# Fitting an antibody Fv to a charged helix of ribosome hibernation promoting factor

The site on ribosome hibernation promoting factor, from unclassified Candidatus Aminicenantes, poses a mixed chemical problem. A helix rich in lysine and arginine lies beside a small patch of proline and leucine, with aspartates nearby. A binder has to cover nonpolar surface while leaving the charges paired or solvated. All structures and binding effects here, however plausible, are computed rather than measured.

Target sequence: MEVKFTSRGADLPAKAKDYCQRRIKTLEKKLKSLMEINVVYNSEKYRHRVELKVRWKGGLVTVEAENEDLLTSFGEAFDQLEKRLRKEKEKQREKKRRASKGKERPVSETQEFPPAPKRVIPSHDFSLKPMDLEEAIFQMESKRRDVFLFFNQTNGRWNVVYRRRDGHFGLINPE

Starting Fv: VH: EVQLVESGGGLVQPGKSLKLSCEASGFDFEDYSMHWVRQAPGRGLESVAYIGQDPSDTKYADAVKGRFTVSRDNAKNLLFLQMNILKSEDTAMYYCARAGLGLDYWGQGTMVTVSS VL: DIQMTQSPSSLPASLGDRVTINCQASQDIGKFLNWYQQKPGKAPKLLIYYASKLADGVPSRFSGSGSGRDSSFTISSLESEDIGSYYCQQDFTYPVTFGPGTKLEIK

Modelled complex:
Amino acid sequence: MEVKFTSRGADLPAKAKDYCQRRIKTLEKKLKSLMEINVVYNSEKYRHRVELKVRWKGGLVTVEAENEDLLTSFGEAFDQLEKRLRKEKEKQREKKRRASKGKERPVSETQEFPPAPKRVIPSHDFSLKPMDLEEAIFQMESKRRDVFLFFNQTNGRWNVVYRRRDGHFGLINPE
Amino acid sequence: EVQLVESGGGLVQPGKSLKLSCEASGFDFEDYSMHWVRQAPGRGLESVAYIGQDPSDTKYADAVKGRFTVSRDNAKNLLFLQMNILKSEDTAMYYCARAGLGLDYWGQGTMVTVSS
Amino acid sequence: DIQMTQSPSSLPASLGDRVTINCQASQDIGKFLNWYQQKPGKAPKLLIYYASKLADGVPSRFSGSGSGRDSSFTISSLESEDIGSYYCQQDFTYPVTFGPGTKLEIK
Repeated sequence: MEVKFTSRGADLPAKAKDYCQRRIKTLEKKLKSLMEINVVYNSEKYRHRVELKVRWKGGLVTVEAENEDLLTSFGEAFDQLEKRLRKEKEKQREKKRRASKGKERPVSETQEFPPAPKRVIPSHDFSLKPMDLEEAIFQMESKRRDVFLFFNQTNGRWNVVYRRRDGHFGLINPE
Repeated sequence: EVQLVESGGGLVQPGKSLKLSCEASGFDFEDYSMHWVRQAPGRGLESVAYIGQDPSDTKYADAVKGRFTVSRDNAKNLLFLQMNILKSEDTAMYYCARAGLGLDYWGQGTMVTVSS
Repeated sequence: DIQMTQSPSSLPASLGDRVTINCQASQDIGKFLNWYQQKPGKAPKLLIYYASKLADGVPSRFSGSGSGRDSSFTISSLESEDIGSYYCQQDFTYPVTFGPGTKLEIK
């Protein structure tokens, strides 16, 4: 089985790589049909995005997680991968016409690296598409957000619209 | 139940060589990266070498680069440290440690004394 | 290699005291910092990993915090069995590196 690591924006921390290799080894022991795993790590300021591309007998599986906490993003990605692979294994068991026994869900591994309360969480929830203020307010409300960054086509600048405590909207508009 | 037992320490003259061993039991040795850490008498902890689950993945402290070689035999649950061109500043207790959430299991250490 | 420093180097304290040990890295290491206790004549023992998580079997009076370059370790109420040396250690890059240690003594 082949394992590849790719990182962009920052080097993959040594502990994170060690963690990945241990999680991959555990998967290999559970599922002998693994052929290739590609671990892609992207770092952009406060966002850590992990993508796992896995080739196995059942085809190609891709999972992705993003978190402000680096090890939490890796843990979530591997938890999603294990859930996807367990689902495929359950489909094979159901084909053999076995009687259903209560379903078990995989245990999350996020307990090893829980996020701390009151942390800065980077967001990718914005659009590069120009829009006016009215559309930005609509987007913010439709997504049930309290703040929204947008490129204001009326003034050609990035603006932030946000929900005030008094219920009105606020606008941050640099000169 | 996890055990790490170092051996191979002793008194050796400067410029000579010594090979340390660490025998692991109670866990799947091949699944863990391993570290050698040393402690000079009355001093703090100093990392010496790292070896990954893949035996070709190694890292060394600057003070030992080119002189020490870490290796492992996963079939026999053995970790090794080949120490060449020993110096008096290499005198220390040498520990092997397993890398889990941190260095979560350590051996008892083996003493290396480099003296003329 | 990432250099680690600790303060204080020696810390006399009384039973029941709140004790704080500080650790600083030469570069940003995120939360990739661990804390170890070493009692005389013994191998080190992992207390805290990933800046703030308790290792299994470690009493809740021990805690850690911090991110980036600065971290701290706290014993909320010192007990007699806490005597020994304490080390911070980064695992952001390999080889790992340790702080110089803090010797904790009961007055």

Numbering is sequential along each chain, not by an antibody scheme. Each step makes replacements in the template, the best design so far, and is compared with it.

## 1. Heavy-chain A99

A to W at heavy-chain position 99, in CDR-H3, is predicted to improve binding. Alanine only grazes target D18 and R22, whereas tryptophan lies against A14, K15 and D18 and hydrogen-bonds to R22 through its backbone. The added coverage probably outweighs the loss of the backbone hydrogen bond from heavy-chain L101 to target K15. W99 enters the template.

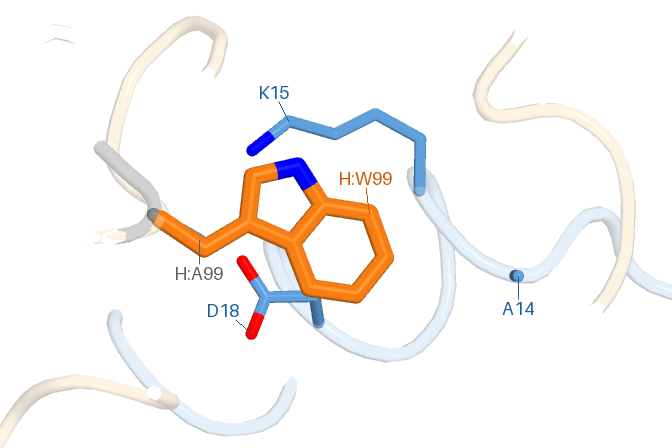
A (gray) to W (orange) at heavy-chain position 99, with target A14, K15 and D18 in blue. These views use one predicted model apiece and draw its polar contacts as dashes; the text counts only contacts that most of the models share.

## 2. Heavy-chain G100 and light-chain D91

G to K at heavy-chain position 100, with D to E at light-chain position 91, is predicted to be neutral. These CDR3 residues keep their backbone bonds to target K15, which may explain why longer side chains are tolerated. Heavy-chain positions 99 and 100 lose their backbone bonds to target R22. The template stands.

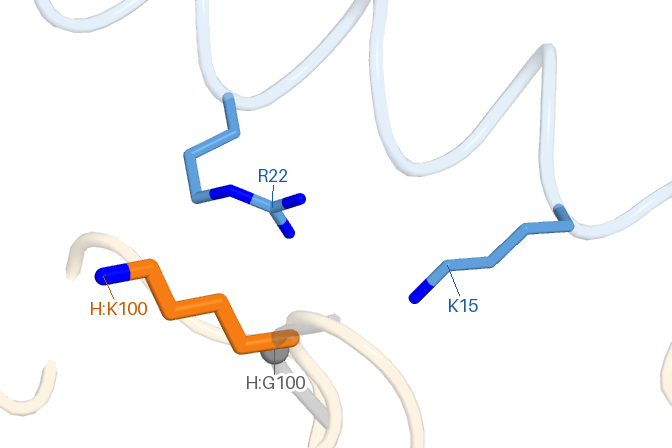
G to K at heavy-chain position 100, with target K15 and R22.

## 3. Light-chain F32 and Y50

F to M at light-chain position 32, with Y to F at position 50, gives a poorer predicted binder. M32 no longer reaches target L71, and F50 lacks the hydroxyl for hydrogen bonding to target D69 and the L71 backbone. The pose shifts, and salt bridges to target K29 and D69 are lost. Either replacement could be responsible, and neither is kept.

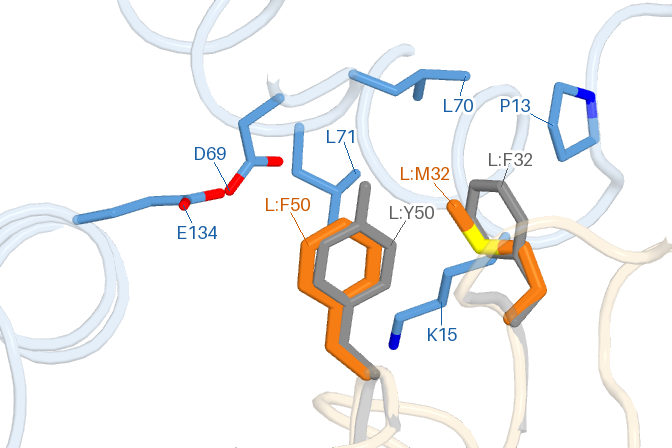
Light-chain F to M at position 32 and Y to F at position 50, overlaid on the new pose, with target P13, K15, D69, L70 and L71.

## 4. Light-chain F32 and Y94

F to M at light-chain position 32, with Y to R at position 94, is expected to hurt greatly. In the template, F32 covers target P13, K15, L70 and L71, and Y94 rests on A14. The variant cannot be placed reliably. An arginine near a basic helix may be unfavorable, but its effect is not isolated.

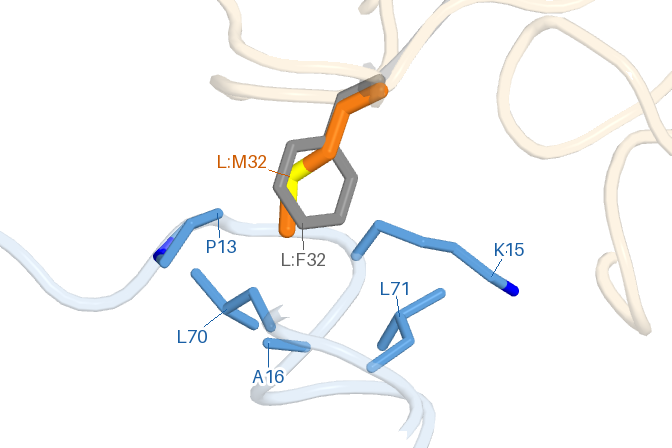
F to M at light-chain position 32, laid onto the template's pose, with target P13, K15, A16, L70 and L71.

## 5. Light-chain K31

K to L at light-chain position 31, in CDR-L1, leaves predicted binding about the same. The salt bridge with target D69 gives way to a glancing contact. The ion pair may be worth little, as is common where water competes for the charges. The template retains lysine.

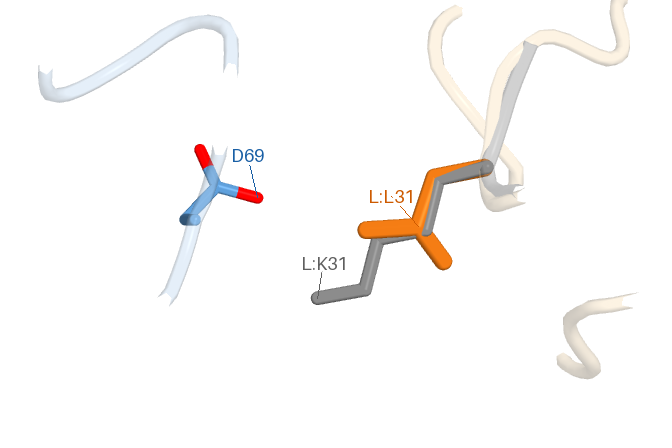
K to L at light-chain position 31, beside target D69.

## 6. Light-chain F92

F to M at light-chain position 92, in CDR-L3, is neutral in silico and is not adopted. Like phenylalanine, methionine rests on target P13 and keeps the main-chain hydrogen bond with A14. An aromatic ring seems unnecessary for either job.

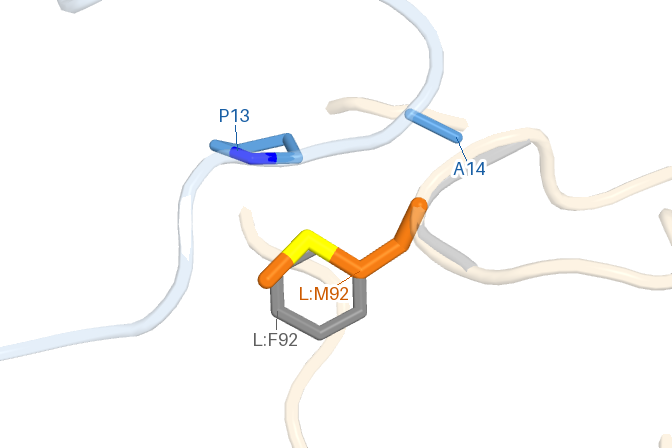
F to M at light-chain position 92, overlaid on the new pose, with target P13 and A14.

## 7. Light-chain Y94

Y to A at light-chain position 94 outperforms the template in silico. Tyrosine leans on target A14, which alanine scarcely reaches, and heavy-chain E30 also loses its packing against target K25. These losses do not explain the gain, though a smaller residue might let CDR-L3 settle more easily. A94 is carried forward.

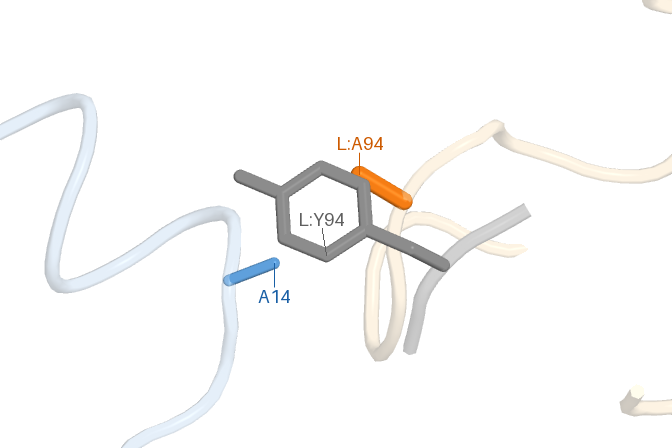
Y to A at light-chain position 94, overlaid on the new pose, with target A14.

## 8. Light-chain F32

F to D at light-chain position 32 is predicted to impair binding severely. The ring spanning target P13, K15, L70 and L71 is gone, and no dependable pose emerges. Although lysine is close by, this patch is largely nonpolar, so burying a short carboxylate there is probably costly.

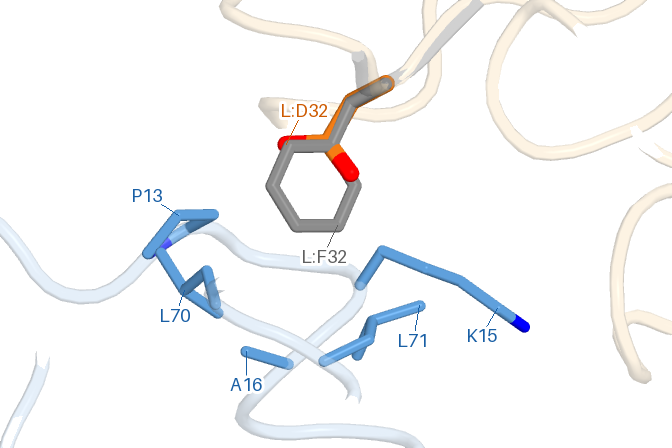
F to D at light-chain position 32, laid onto the template's pose, with target P13, K15, A16, L70 and L71.

## 9. Heavy-chain G100 and light-chain K31

G to Y at heavy-chain position 100, with K to R at light-chain position 31, is a far poorer predicted binder. The template's G100 backbone bonds to target K15 and R22, and its K31 pairs with target D69. The variant's placement is too uncertain to interpret. A rigid ring might crowd CDR-H3 where the flexible lysine of step 2 fits, but arginine could also contribute.

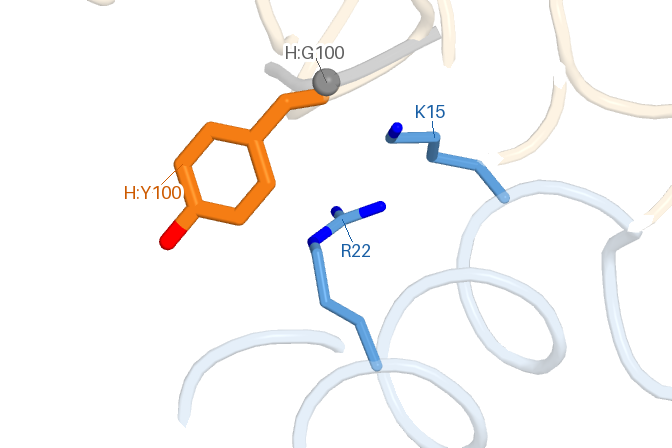
G to Y at heavy-chain position 100, laid onto the template's pose, with target K15 and R22.

## 10. Heavy-chain W99

W to H at heavy-chain position 99 is predicted to be strongly deleterious, and the complex has no trustworthy arrangement. Histidine is smaller and more polar than tryptophan, and presumably cannot reproduce its coverage of target A14, K15 and D18. W99 stays.

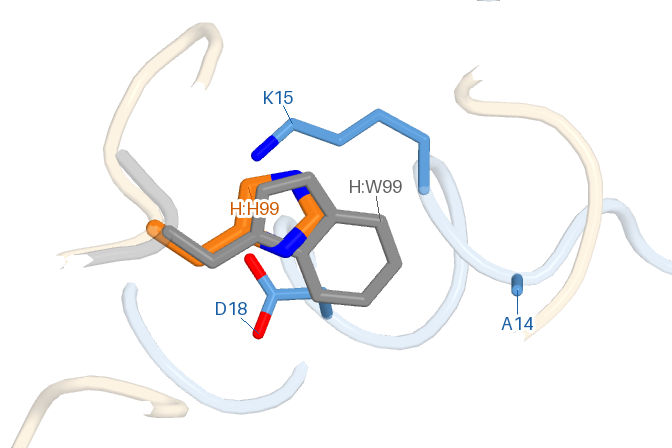
W to H at heavy-chain position 99, laid onto the template's pose, with target A14, K15 and D18.

## 11. Heavy-chain E30

E to F at heavy-chain position 30, in CDR-H1, is expected neither to help nor to hurt. Glutamate only brushes target K25 and K29, while phenylalanine lies along K25 and adds a backbone hydrogen bond to it. That gain may merely offset the removal of a negative charge near these lysines. The template keeps E30.

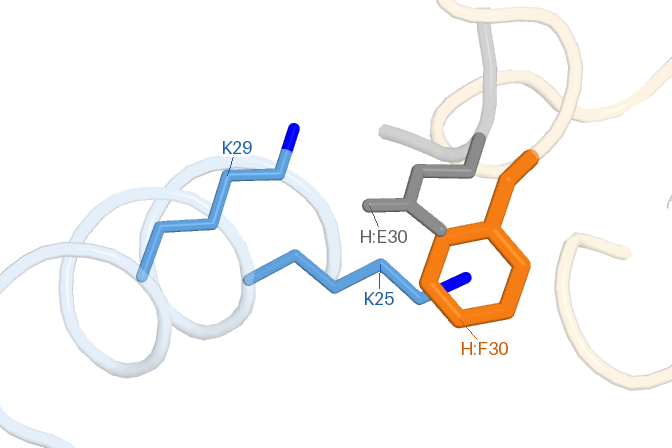
E to F at heavy-chain position 30, with target K25 and K29.

## 12. Light-chain F92

F to Y at light-chain position 92 performs about as well as the template in silico and is not kept. The pose moves, yet the contact with target P13 and the main-chain bond with A14 persist. Together with step 6, this suggests that several large side chains can serve here.

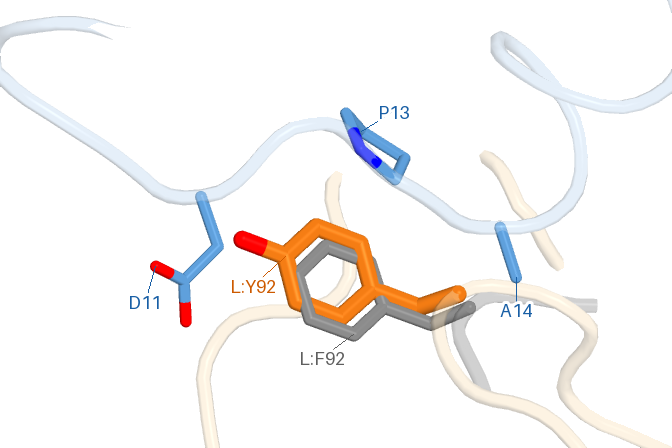
F to Y at light-chain position 92, with target D11, P13 and A14.

## 13. Heavy-chain D31

D to S at heavy-chain position 31 is predicted to be neutral. Serine gives up the salt bridge with target K29 and only skims R22, K25 and K29. The charge appears dispensable, perhaps because heavy-chain D28 and E30 keep the loop acidic. The template is unchanged.

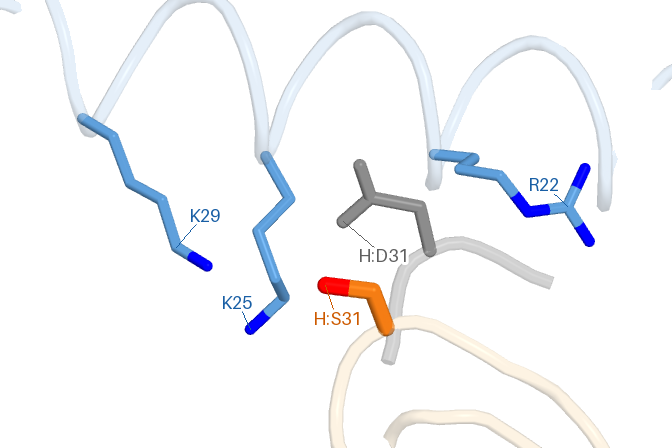
D to S at heavy-chain position 31, with target R22, K25 and K29.

## 14. Light-chain F32

F to W at light-chain position 32 underperforms in silico. The larger ring still meets target P13, K15 and L70, but trades L71 for A16 as the pose shifts. A new backbone bond from heavy-chain W99 to target K15 does not compensate. The patch seems to select for shape as well as nonpolar character, and F32 stays.

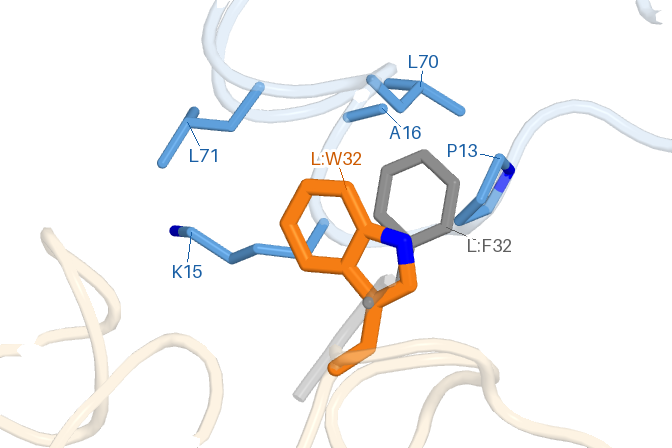
F to W at light-chain position 32, with target P13, K15, A16, L70 and L71.

## 15. Heavy-chain Y32 and light-chain D91

Y to R at heavy-chain position 32, with D to S at light-chain position 91, is expected to hurt greatly. In the template, Y32 lies against target R22 and D91 against target K15. No reliable pose is found for the variant. Both replacements make the binder more positive opposite basic residues, so electrostatics is a plausible cause, although their shares are unknown.

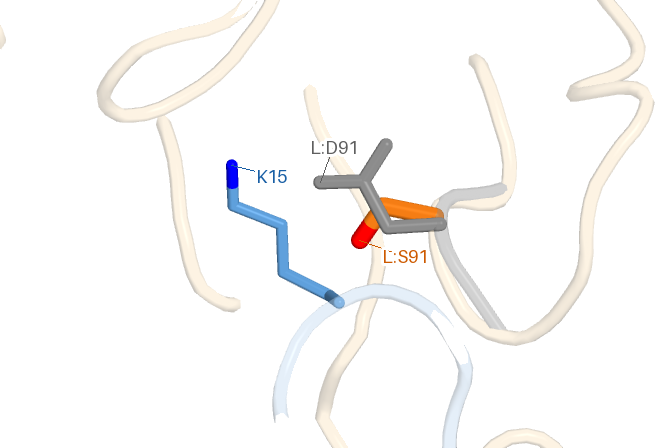
D to S at light-chain position 91, laid onto the template's pose, with target K15.

## 16. Heavy-chain D31 and light-chain K31

D to I at heavy-chain position 31, with K to L at light-chain position 31, is predicted to be beneficial. Isoleucine exchanges the salt bridge with target K29 for packing against R22 and K25, likely along their hydrocarbon stems. Leucine gives up the bridge to target D69. Heavy-chain E30 now lies against target K29, and heavy-chain L101 regains its backbone bond to target K15.

Leucine alone is neutral in step 5, which points toward isoleucine, but that comparison uses an earlier template. Both replacements are carried forward.

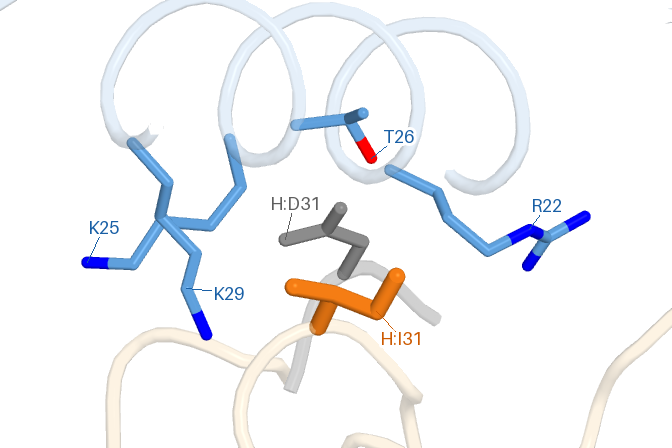
D to I at heavy-chain position 31, with target R22, K25, T26 and K29.

## 17. Heavy-chain W99 and G102

W to Y at heavy-chain position 99, with G to Y at position 102, underperforms by a wide margin in silico. Y99 still meets target K15 and D18 but loses A14 and the backbone bond to R22. G102 grazes target K15, whereas Y102 finds no consistent partner.

Other heavy-chain residues gain contacts with target D18, Y19 and R22. However, heavy-chain G100 loses its bond to target K15, and light-chain F32 and Y50 lose their packing and hydrogen bond, respectively, with target L71. The pair may reshape CDR-H3 enough to disturb the light chain, and neither replacement is kept.

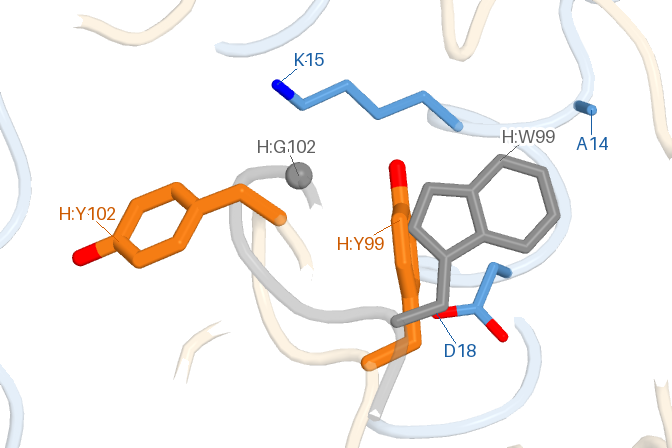
Heavy-chain W to Y at position 99 and G to Y at position 102, with target A14, K15 and D18.

## The resulting design

The best design is the template from step 16, a far better predicted binder than the start, with a confidently modelled interface. Its heavy chain carries D to I at position 31 and A to W at position 99. Its light chain carries K to L at position 31 and Y to A at position 94.

Final Fv: VH: EVQLVESGGGLVQPGKSLKLSCEASGFDFEIYSMHWVRQAPGRGLESVAYIGQDPSDTKYADAVKGRFTVSRDNAKNLLFLQMNILKSEDTAMYYCARWGLGLDYWGQGTMVTVSS VL: DIQMTQSPSSLPASLGDRVTINCQASQDIGLFLNWYQQKPGKAPKLLIYYASKLADGVPSRFSGSGSGRDSSFTISSLESEDIGSYYCQQDFTAPVTFGPGTKLEIK

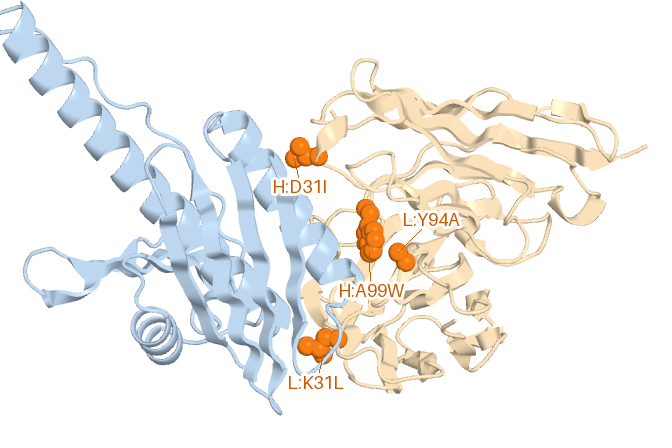
The whole final complex, with the target pale blue, the binder pale orange and the side chains that differ from the start as orange spheres.

## What this target wants from a binder

The predictions favor closely fitted aromatics around target K15: tryptophan at heavy-chain position 99 against the helix, and phenylalanine at light-chain position 32 over target P13, L70 and L71. Backbone hydrogen bonds from both CDR3 loops support this core. Light-chain Y50, heavy-chain Y32 and an acid at light-chain position 91 look worth retaining, though they are tested only in paired replacements.

At the edges, the predictions favor alanine at light-chain position 94 and the combination of isoleucine at heavy-chain position 31 with leucine at light-chain position 31, while heavy-chain D28 and E30 pair with target K29. Light-chain position 92 accepts F, M or Y, and neither position 31 needs its salt bridge.

They disfavor a smaller ring at heavy-chain position 99 and an acid or larger ring at light-chain position 32. With less certainty, they also argue against tyrosine in place of the CDR-H3 glycines, and against arginine at heavy-chain position 32 or light-chain position 94.